A tyrosine on one of the helices of Gp10 was the landmark of this binding site. Several acidic side chains lay along the same helix, and beside it ran a strand whose backbone offered hydrogen-bonding partners. The binder was a helical minibinder of 68 residues. All structures were models of the two proteins together, and every binding outcome was predicted from them, not measured.

Target sequence: MSALVVRNAIGSVGAAKGYAGAAATGAKSPYYVVSRVSGARDMAIGGATGGKSGVYQIDAYASTYTDADALADRVIERAYAAEQFSVGGVNDLPDDYSSDSGDFRVSLEISVEF

Starting binder: MEELMRAMRAEIEAYAARNSNRPDLLRFLNRAMREYSAILRAQGGSDYDVRRLRKFLQRVQERVFSRL

A model of the two together, with the target as the first chain:
Amino acid sequence: MSALVVRNAIGSVGAAKGYAGAAATGAKSPYYVVSRVSGARDMAIGGATGGKSGVYQIDAYASTYTDADALADRVIERAYAAEQFSVGGVNDLPDDYSSDSGDFRVSLEISVEF
Amino acid sequence: MEELMRAMRAEIEAYAARNSNRPDLLRFLNRAMREYSAILRAQGGSDYDVRRLRKFLQRVQERVFSRL
């Protein structure tokens, strides 16, 4: 299971496009990025009981912290609504600000099971 | 709104207390998030109300799926 499958299930959130792995060069906020942190690659048999799972990082970018936070909330809401996988947990990660881009980043980890 | 949210939380807790089958519980919590958030929004709930429901569901997930 790849970050692309997770990104495709979530889709665009309002004006915010989703990217798998890395944002396109020149991407303008708002947007989000889905990256794989860990997971078994088809090693498990037997389904959703932890046989097939993965941990993904969601990075939501926007020009204000409030907008980045709201985008992260909406992305997670979409992840829970996806039929391709079930969200097993969500953990907050440290946020960031880039003076180079002027964007705030709100980051989360989600665990998913197929 | 508060009474509706309380009823939703109670229903989620009751289901989690009765169901020990992990795959069923995981699917229920994901379905509940989707369906209950839609009900909240239909009753005039804000993004904040939906976030409150989500945070509650996350606490339930942590409690029942936690590894020690």

In the starting model, the binder's second and third helices met the target around that tyrosine, Tyr80. Binder arginines formed salt bridges with the target's Asp69, Asp73, Glu77, Glu83 and Glu113, while the binder's Asn30 and Gln61 hydrogen-bonded to the backbone of target Val87. Each step edited the current lead, initially this starting design, and was judged against it.

The first step changed phenylalanine 65 to tyrosine, on the binder's third helix, where the ring had only grazed target Gly88. With this edit, the target was predicted to be held more weakly. The variant could not be placed reliably on the target. The added hydroxyl may have been awkward to accommodate, although so faint an original contact explained little.

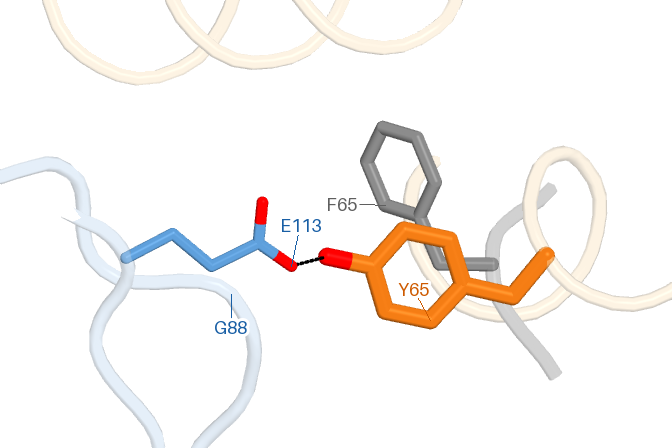
Phenylalanine 65 to tyrosine near target Gly88 and Glu113, with the old side chain in gray, the new one in orange and target residues in blue. Here and below, any dashes link polar atoms that lie close in one sampled model; the description keeps to bonds found in a majority of the models.

The second step combined leucine 26 to arginine with glutamine 58 to aspartate. Leu26, on the second helix, had rested against target Ser86 and Glu113, and Gln58, on the third, against Val90. Predicted affinity fell sharply, and no dependable binding geometry emerged. Placing charges at both packing positions may have been costly, but the two edits could not be judged separately.

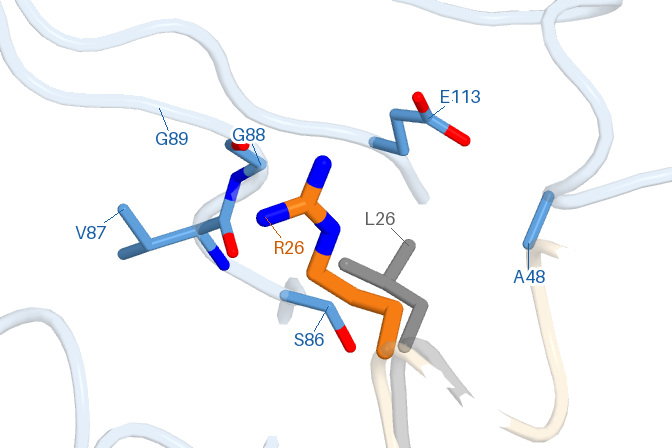
Leucine 26 to arginine, overlaid on the earlier design's pose, near target Ser86, Gly88 and Glu113.

Next came serine 37 to tyrosine, at a second-helix position that had just brushed target Glu77. Modelled engagement improved greatly, and the variant became the current lead. The new ring lay against Glu77 and Tyr80, and the added surface probably helped in this setting. Other binder contacts shifted too: Leu26 reached Gly88, Gln58 traded packing on Val90 for a hydrogen bond to its backbone, and Gln61 left Tyr80 and bonded to the backbone of Gly88. The gain may therefore have owed something to a resettling of the whole interface.

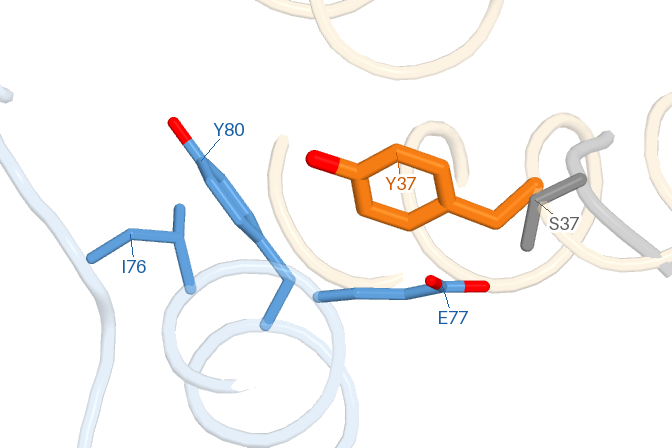
Serine 37 to tyrosine beside target Ile76, Glu77 and Tyr80.

The fourth step paired leucine 57 to methionine with glutamine 58 to valine on the third helix. Leu57 had leaned on target Tyr80, and Gln58 had hydrogen-bonded to the Val90 backbone. The computed hold on the target became much looser. Neither new residue kept a lasting contact. A valine side chain cannot form hydrogen bonds, and methionine may have fitted the ring less snugly, though either edit could have dominated.

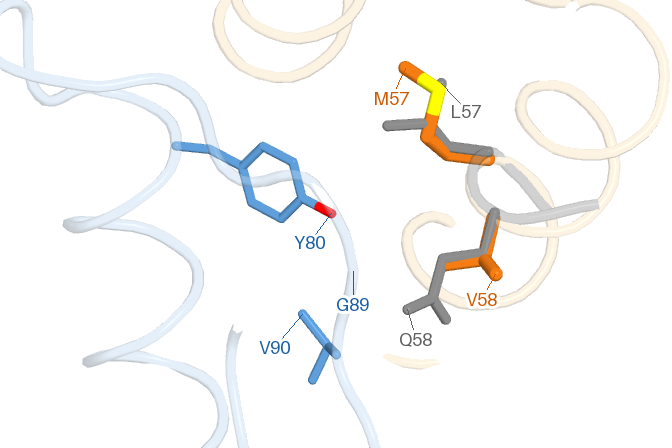
Leucine 57 to methionine and glutamine 58 to valine near target Tyr80, Gly89 and Val90.

The fifth step changed arginine 54 to tyrosine. This third-helix arginine had formed a salt bridge with target Asp73 while lying against Tyr80 and Val90. The variant was expected to be far less able to bind, and its position on the target was uncertain. Arginine offers a long, flexible stem for packing and a positive tip for an acid, and a rigid, neutral ring probably could not fill both roles.

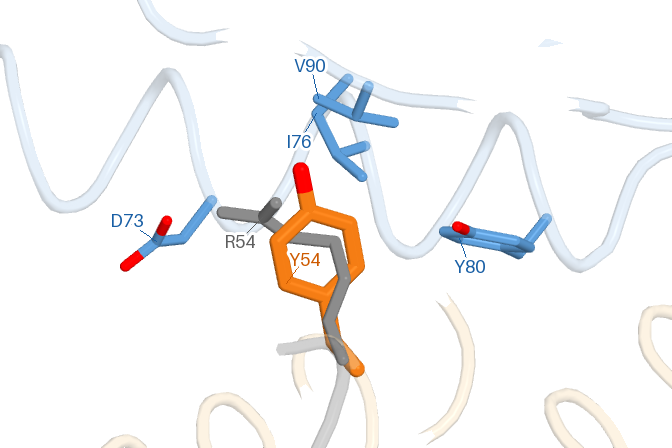
Arginine 54 to tyrosine among target Asp73, Ile76, Tyr80 and Val90.

Arginine 27 to valine, on the second helix, was then tried with valine 50 to asparagine, on the third. The old residues had made only glancing contact with target Ser86 and Glu77, respectively. Together the edits were predicted to weaken the binder's grip. Val27 still skimmed Ser86, and Asn50 gained a hydrogen bond to Glu77. That bond may not have repaid the loss of a positive charge near an acidic surface, or of valine's nonpolar packing.

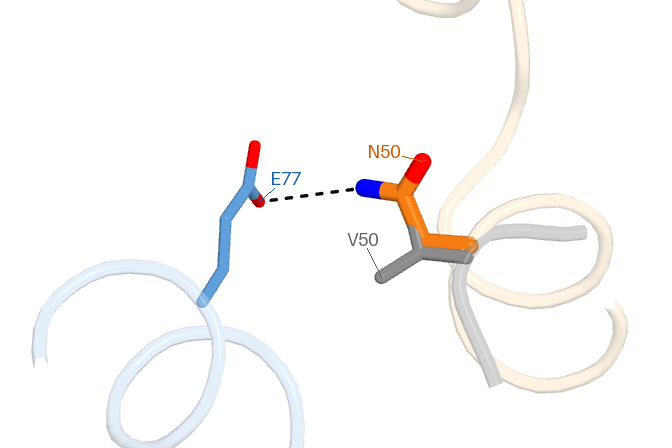
Valine 50 to asparagine beside target Glu77.

The seventh step changed glutamine 61 to aspartate, at the third-helix residue that had hydrogen-bonded to the backbone of target Gly88. Predicted affinity dropped steeply. Asp61 made no persistent contact, and the binder's Arg54 and Leu57 came away from Tyr80, although Gln58 regained its packing on Val90. Aspartate was probably too short to reach the strand, and it brought negative charge to an already acidic site.

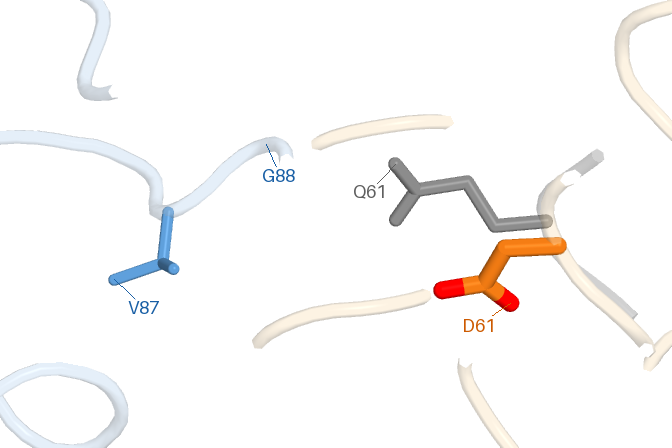
Glutamine 61 to aspartate near target Val87 and Gly88.

The eighth step changed alanine 32 to valine, at a second-helix position with no regular contact with the target. Computed engagement improved, and this variant became the current lead, carrying Tyr37 with it. Val32 also stayed clear of the target, and the only addition was packing between the binder's Gln58 and target Val90. The contacts did not explain the gain well; the larger side chain may have steadied the binder's own fold.

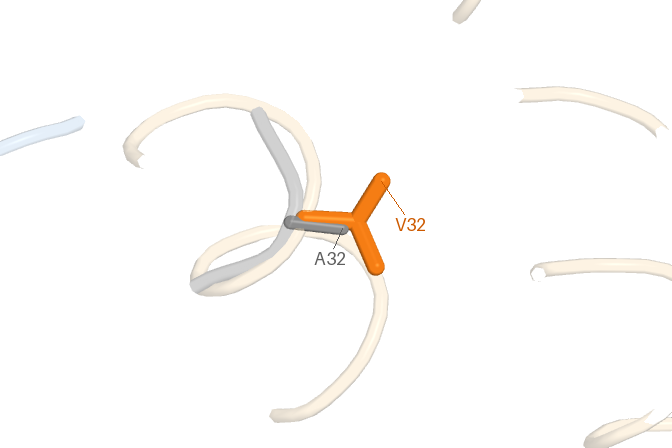
Alanine 32 to valine, with no target residue near enough to be drawn.

The ninth step was glutamine 61 to serine, again replacing the binder's link to the backbone of target Gly88. The modelled hold loosened. Ser61 found no stable partner, binder Arg22 lost its salt bridge to Glu113, and Leu26 slipped off Gly88, while Arg54 picked up Ile76. Since both shorter residues had lost the contact, glutamine's reach seemed to matter. Serine's lack of charge may explain why it cost less than aspartate.

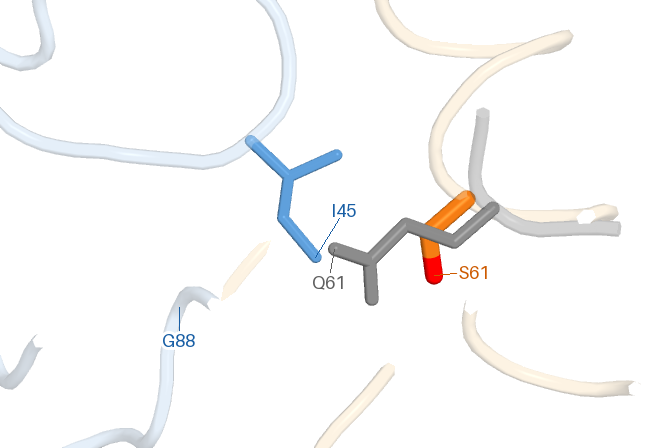
Glutamine 61 to serine near target Ile45 and Gly88.

Arginine 51 to glutamine followed. From the third helix, Arg51 had formed salt bridges with both Asp69 and Asp73 of the target and had also packed against Asp73. The variant was predicted to be less able to bind. Gln51 kept the packing and hydrogen-bonded to Asp73, and binder Arg54 gained contact with Ile76, but both of position 51's salt bridges were gone. A neutral amide was apparently an incomplete substitute for a positive charge shared between two acids.

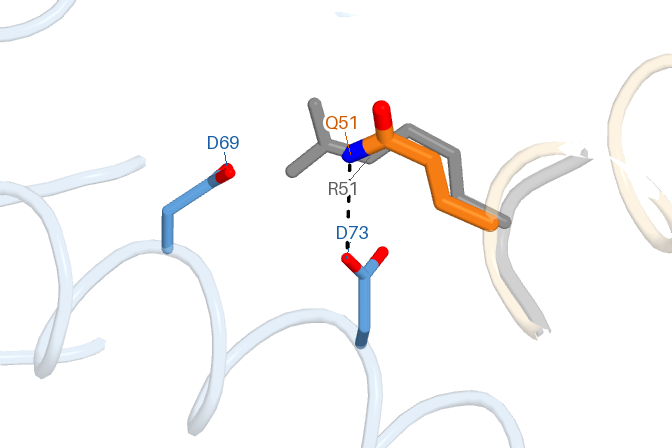
Arginine 51 to glutamine beside target Asp69 and Asp73.

The eleventh step joined arginine 34 to lysine with leucine 57 to isoleucine. In the current lead, Arg34 on the second helix rested on target Ala81, and Leu57 lightly touched Tyr80. With both edits, the target was expected to be held less tightly. Lys34 preserved the Ala81 contact, whereas Ile57 lost touch with the target and binder Gln58 no longer packed on Val90. Isoleucine branches close to the backbone and may have suited this helical position poorly, but it was not tested alone.

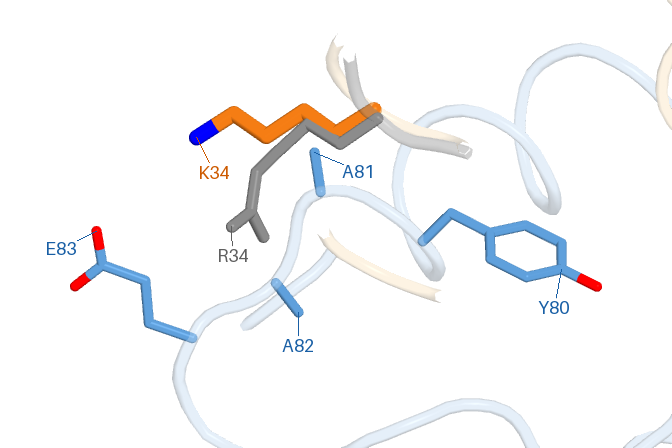
Arginine 34 to lysine near target Tyr80, Ala81, Ala82 and Glu83.

The twelfth step changed arginine 34 to tyrosine, at the same contact with target Ala81. Predicted affinity went down by a wide margin. Tyr34 still lay on Ala81, but the binder's Arg51 stopped packing against Asp73, as did Gln58 against Val90. The ring may have nudged the binder out of place, and it removed a positive charge from the neighborhood of target Glu83.

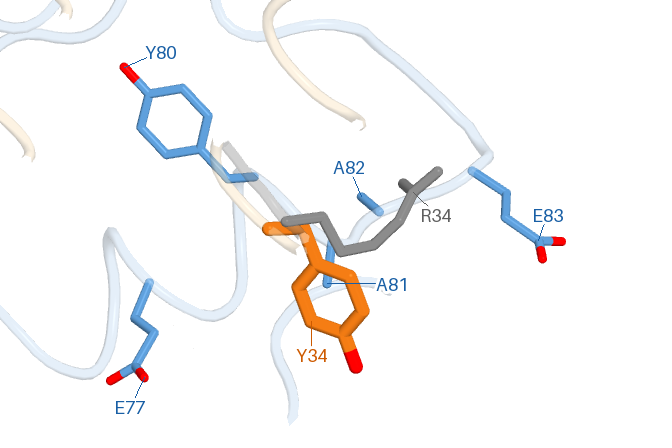
Arginine 34 to tyrosine near target Glu77, Tyr80, Ala81 and Glu83.

Leucine 26 to isoleucine was then combined with asparagine 30 to phenylalanine, both on the second helix. Leu26 had covered target Ser86, Gly88 and Glu113. Asn30 had nestled against Tyr80, Ser86 and Val87, with a hydrogen bond to the Val87 backbone. Modelled engagement was greatly reduced, and the complex had no trustworthy arrangement. Phenylalanine could not supply that bond and was probably too bulky, though isoleucine may have contributed.

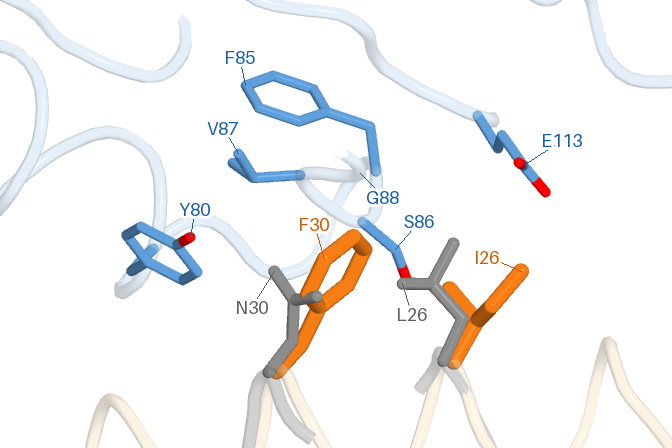
Asparagine 30 to phenylalanine and leucine 26 to isoleucine, overlaid on the earlier design's pose, near target Tyr80, Ser86, Val87 and Glu113.

The fourteenth step paired tyrosine 37 to arginine with arginine 54 to glutamate. Tyr37 had lain against target Glu77 and Tyr80, while Arg54 had paired with Asp73 and touched Tyr80 and Val90. The predicted hold became far looser, with no reliable placement of the binder. Glutamate would have faced Asp73 with a like charge, a plausible cause given the earlier result at position 54, but the share due to Arg37 remained unknown.

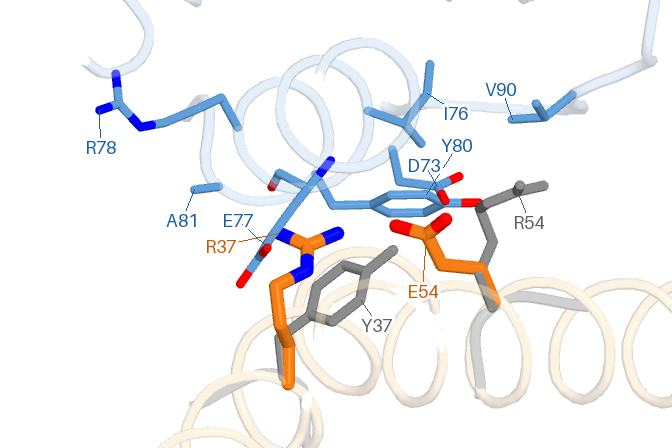
Arginine 54 to glutamate and tyrosine 37 to arginine, overlaid on the earlier design's pose, near target Asp73, Glu77, Tyr80 and Val90.

Asparagine 30 to tyrosine was tried alone, replacing the amide that sat by target Tyr80 and Ser86 and bonded to the Val87 backbone. The variant was computed to be much less able to bind, and it could not be positioned with confidence. Both aromatic replacements thus suggested a tight space, suited to a small polar side chain that could meet the strand's backbone.

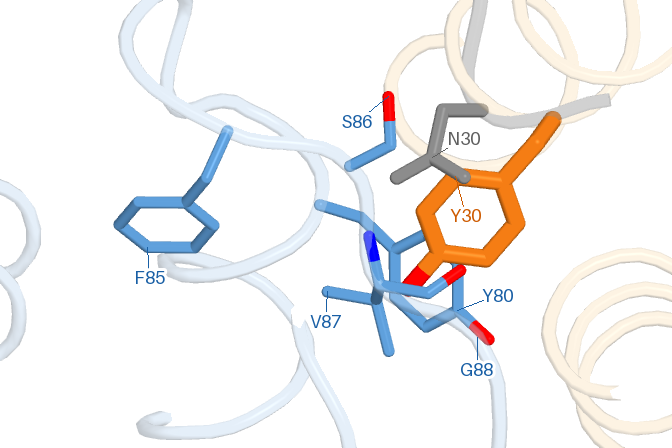
Asparagine 30 to tyrosine, overlaid on the earlier design's pose, near target Tyr80, Ser86 and Val87.

The sixteenth step changed arginine 34 to isoleucine, once more at the binder's contact with target Ala81. The target was predicted to be held more weakly. Ile34 touched Tyr80 as well as Ala81, so extra nonpolar contact was not enough. As with tyrosine, losing a flexible, positive side chain near target Glu83 may have been the cost, even though the current lead showed no salt bridge to that residue.

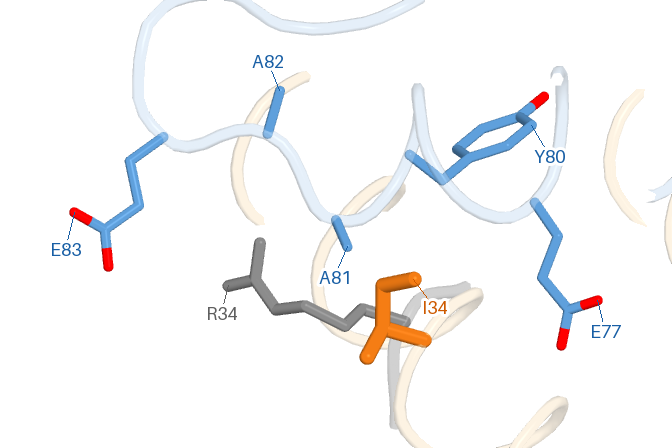
Arginine 34 to isoleucine near target Tyr80, Ala81 and Glu83.

The seventeenth step combined arginine 34 to lysine with tyrosine 37 to serine. Arg34 had rested on target Ala81, and Tyr37 on Glu77 and Tyr80. Predicted affinity went up, and the variant became the current lead. Lys34 kept Ala81, and Ser37 packed against Glu77 alone. Binder Arg54 gained Ile76, while Gln58 lost its packing on Val90. Neither edit could be credited separately, and the contacts offered no clear explanation. Tyrosine's earlier benefit seemed to depend on its surroundings, which now included Val32 and Lys34.

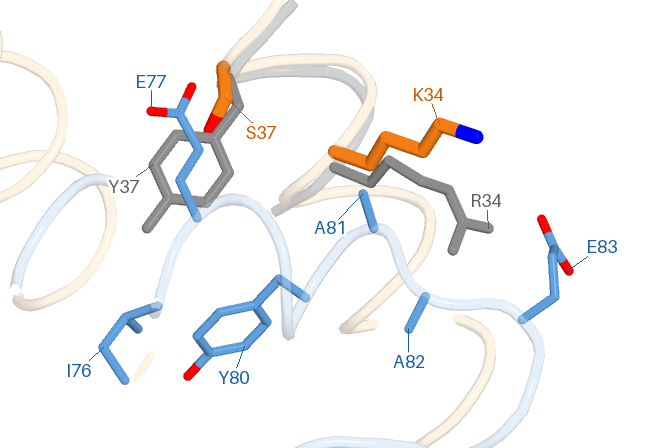
Arginine 34 to lysine and tyrosine 37 to serine near target Glu77, Tyr80, Ala81 and Glu83.

That variant was the best design overall, with a confidently modelled interface and predicted binding far better than at the start. Because position 37 had returned to serine, only alanine 32 to valine and arginine 34 to lysine remained as differences.

Final binder: MEELMRAMRAEIEAYAARNSNRPDLLRFLNRVMKEYSAILRAQGGSDYDVRRLRKFLQRVQERVFSRL

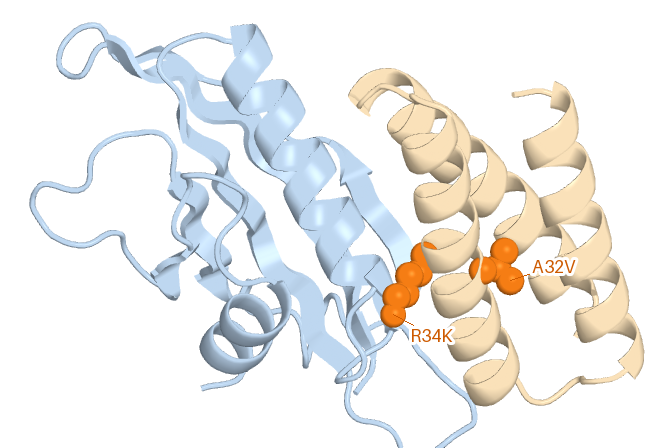
The final complex, with the target in pale blue, the binder in pale orange and the side chains that differ from the start as orange spheres.

Overall, the predictions favored a binder that surrounded target Tyr80, matched the acids along its helix and hydrogen-bonded to the neighboring strand. Binder Asn30, Met33, Arg54 and Leu57 packed around the ring. Long, positive side chains were preferred at binder positions 51 and 54, facing Asp69 and Asp73. The binder's Arg22, Arg41 and Asp47 also formed salt bridges, with target Glu113, Glu77 and Arg74 respectively, but were never varied. Along the strand, the models favored a small amide at binder position 30 for the Val87 backbone and a longer one at 61 for Gly88.

Arginine or lysine suited binder position 34, valine was preferred to alanine at 32, and position 37 could take serine or tyrosine depending on context. Leu26, Leu57 and Gln58 looked worth keeping, though they were changed only in paired edits. The predictions argued against aromatic rings at binder positions 30, 34 and 54, a hydroxyl added to Phe65, shorter side chains at 61, and the loss of positive charge opposite the target's acids.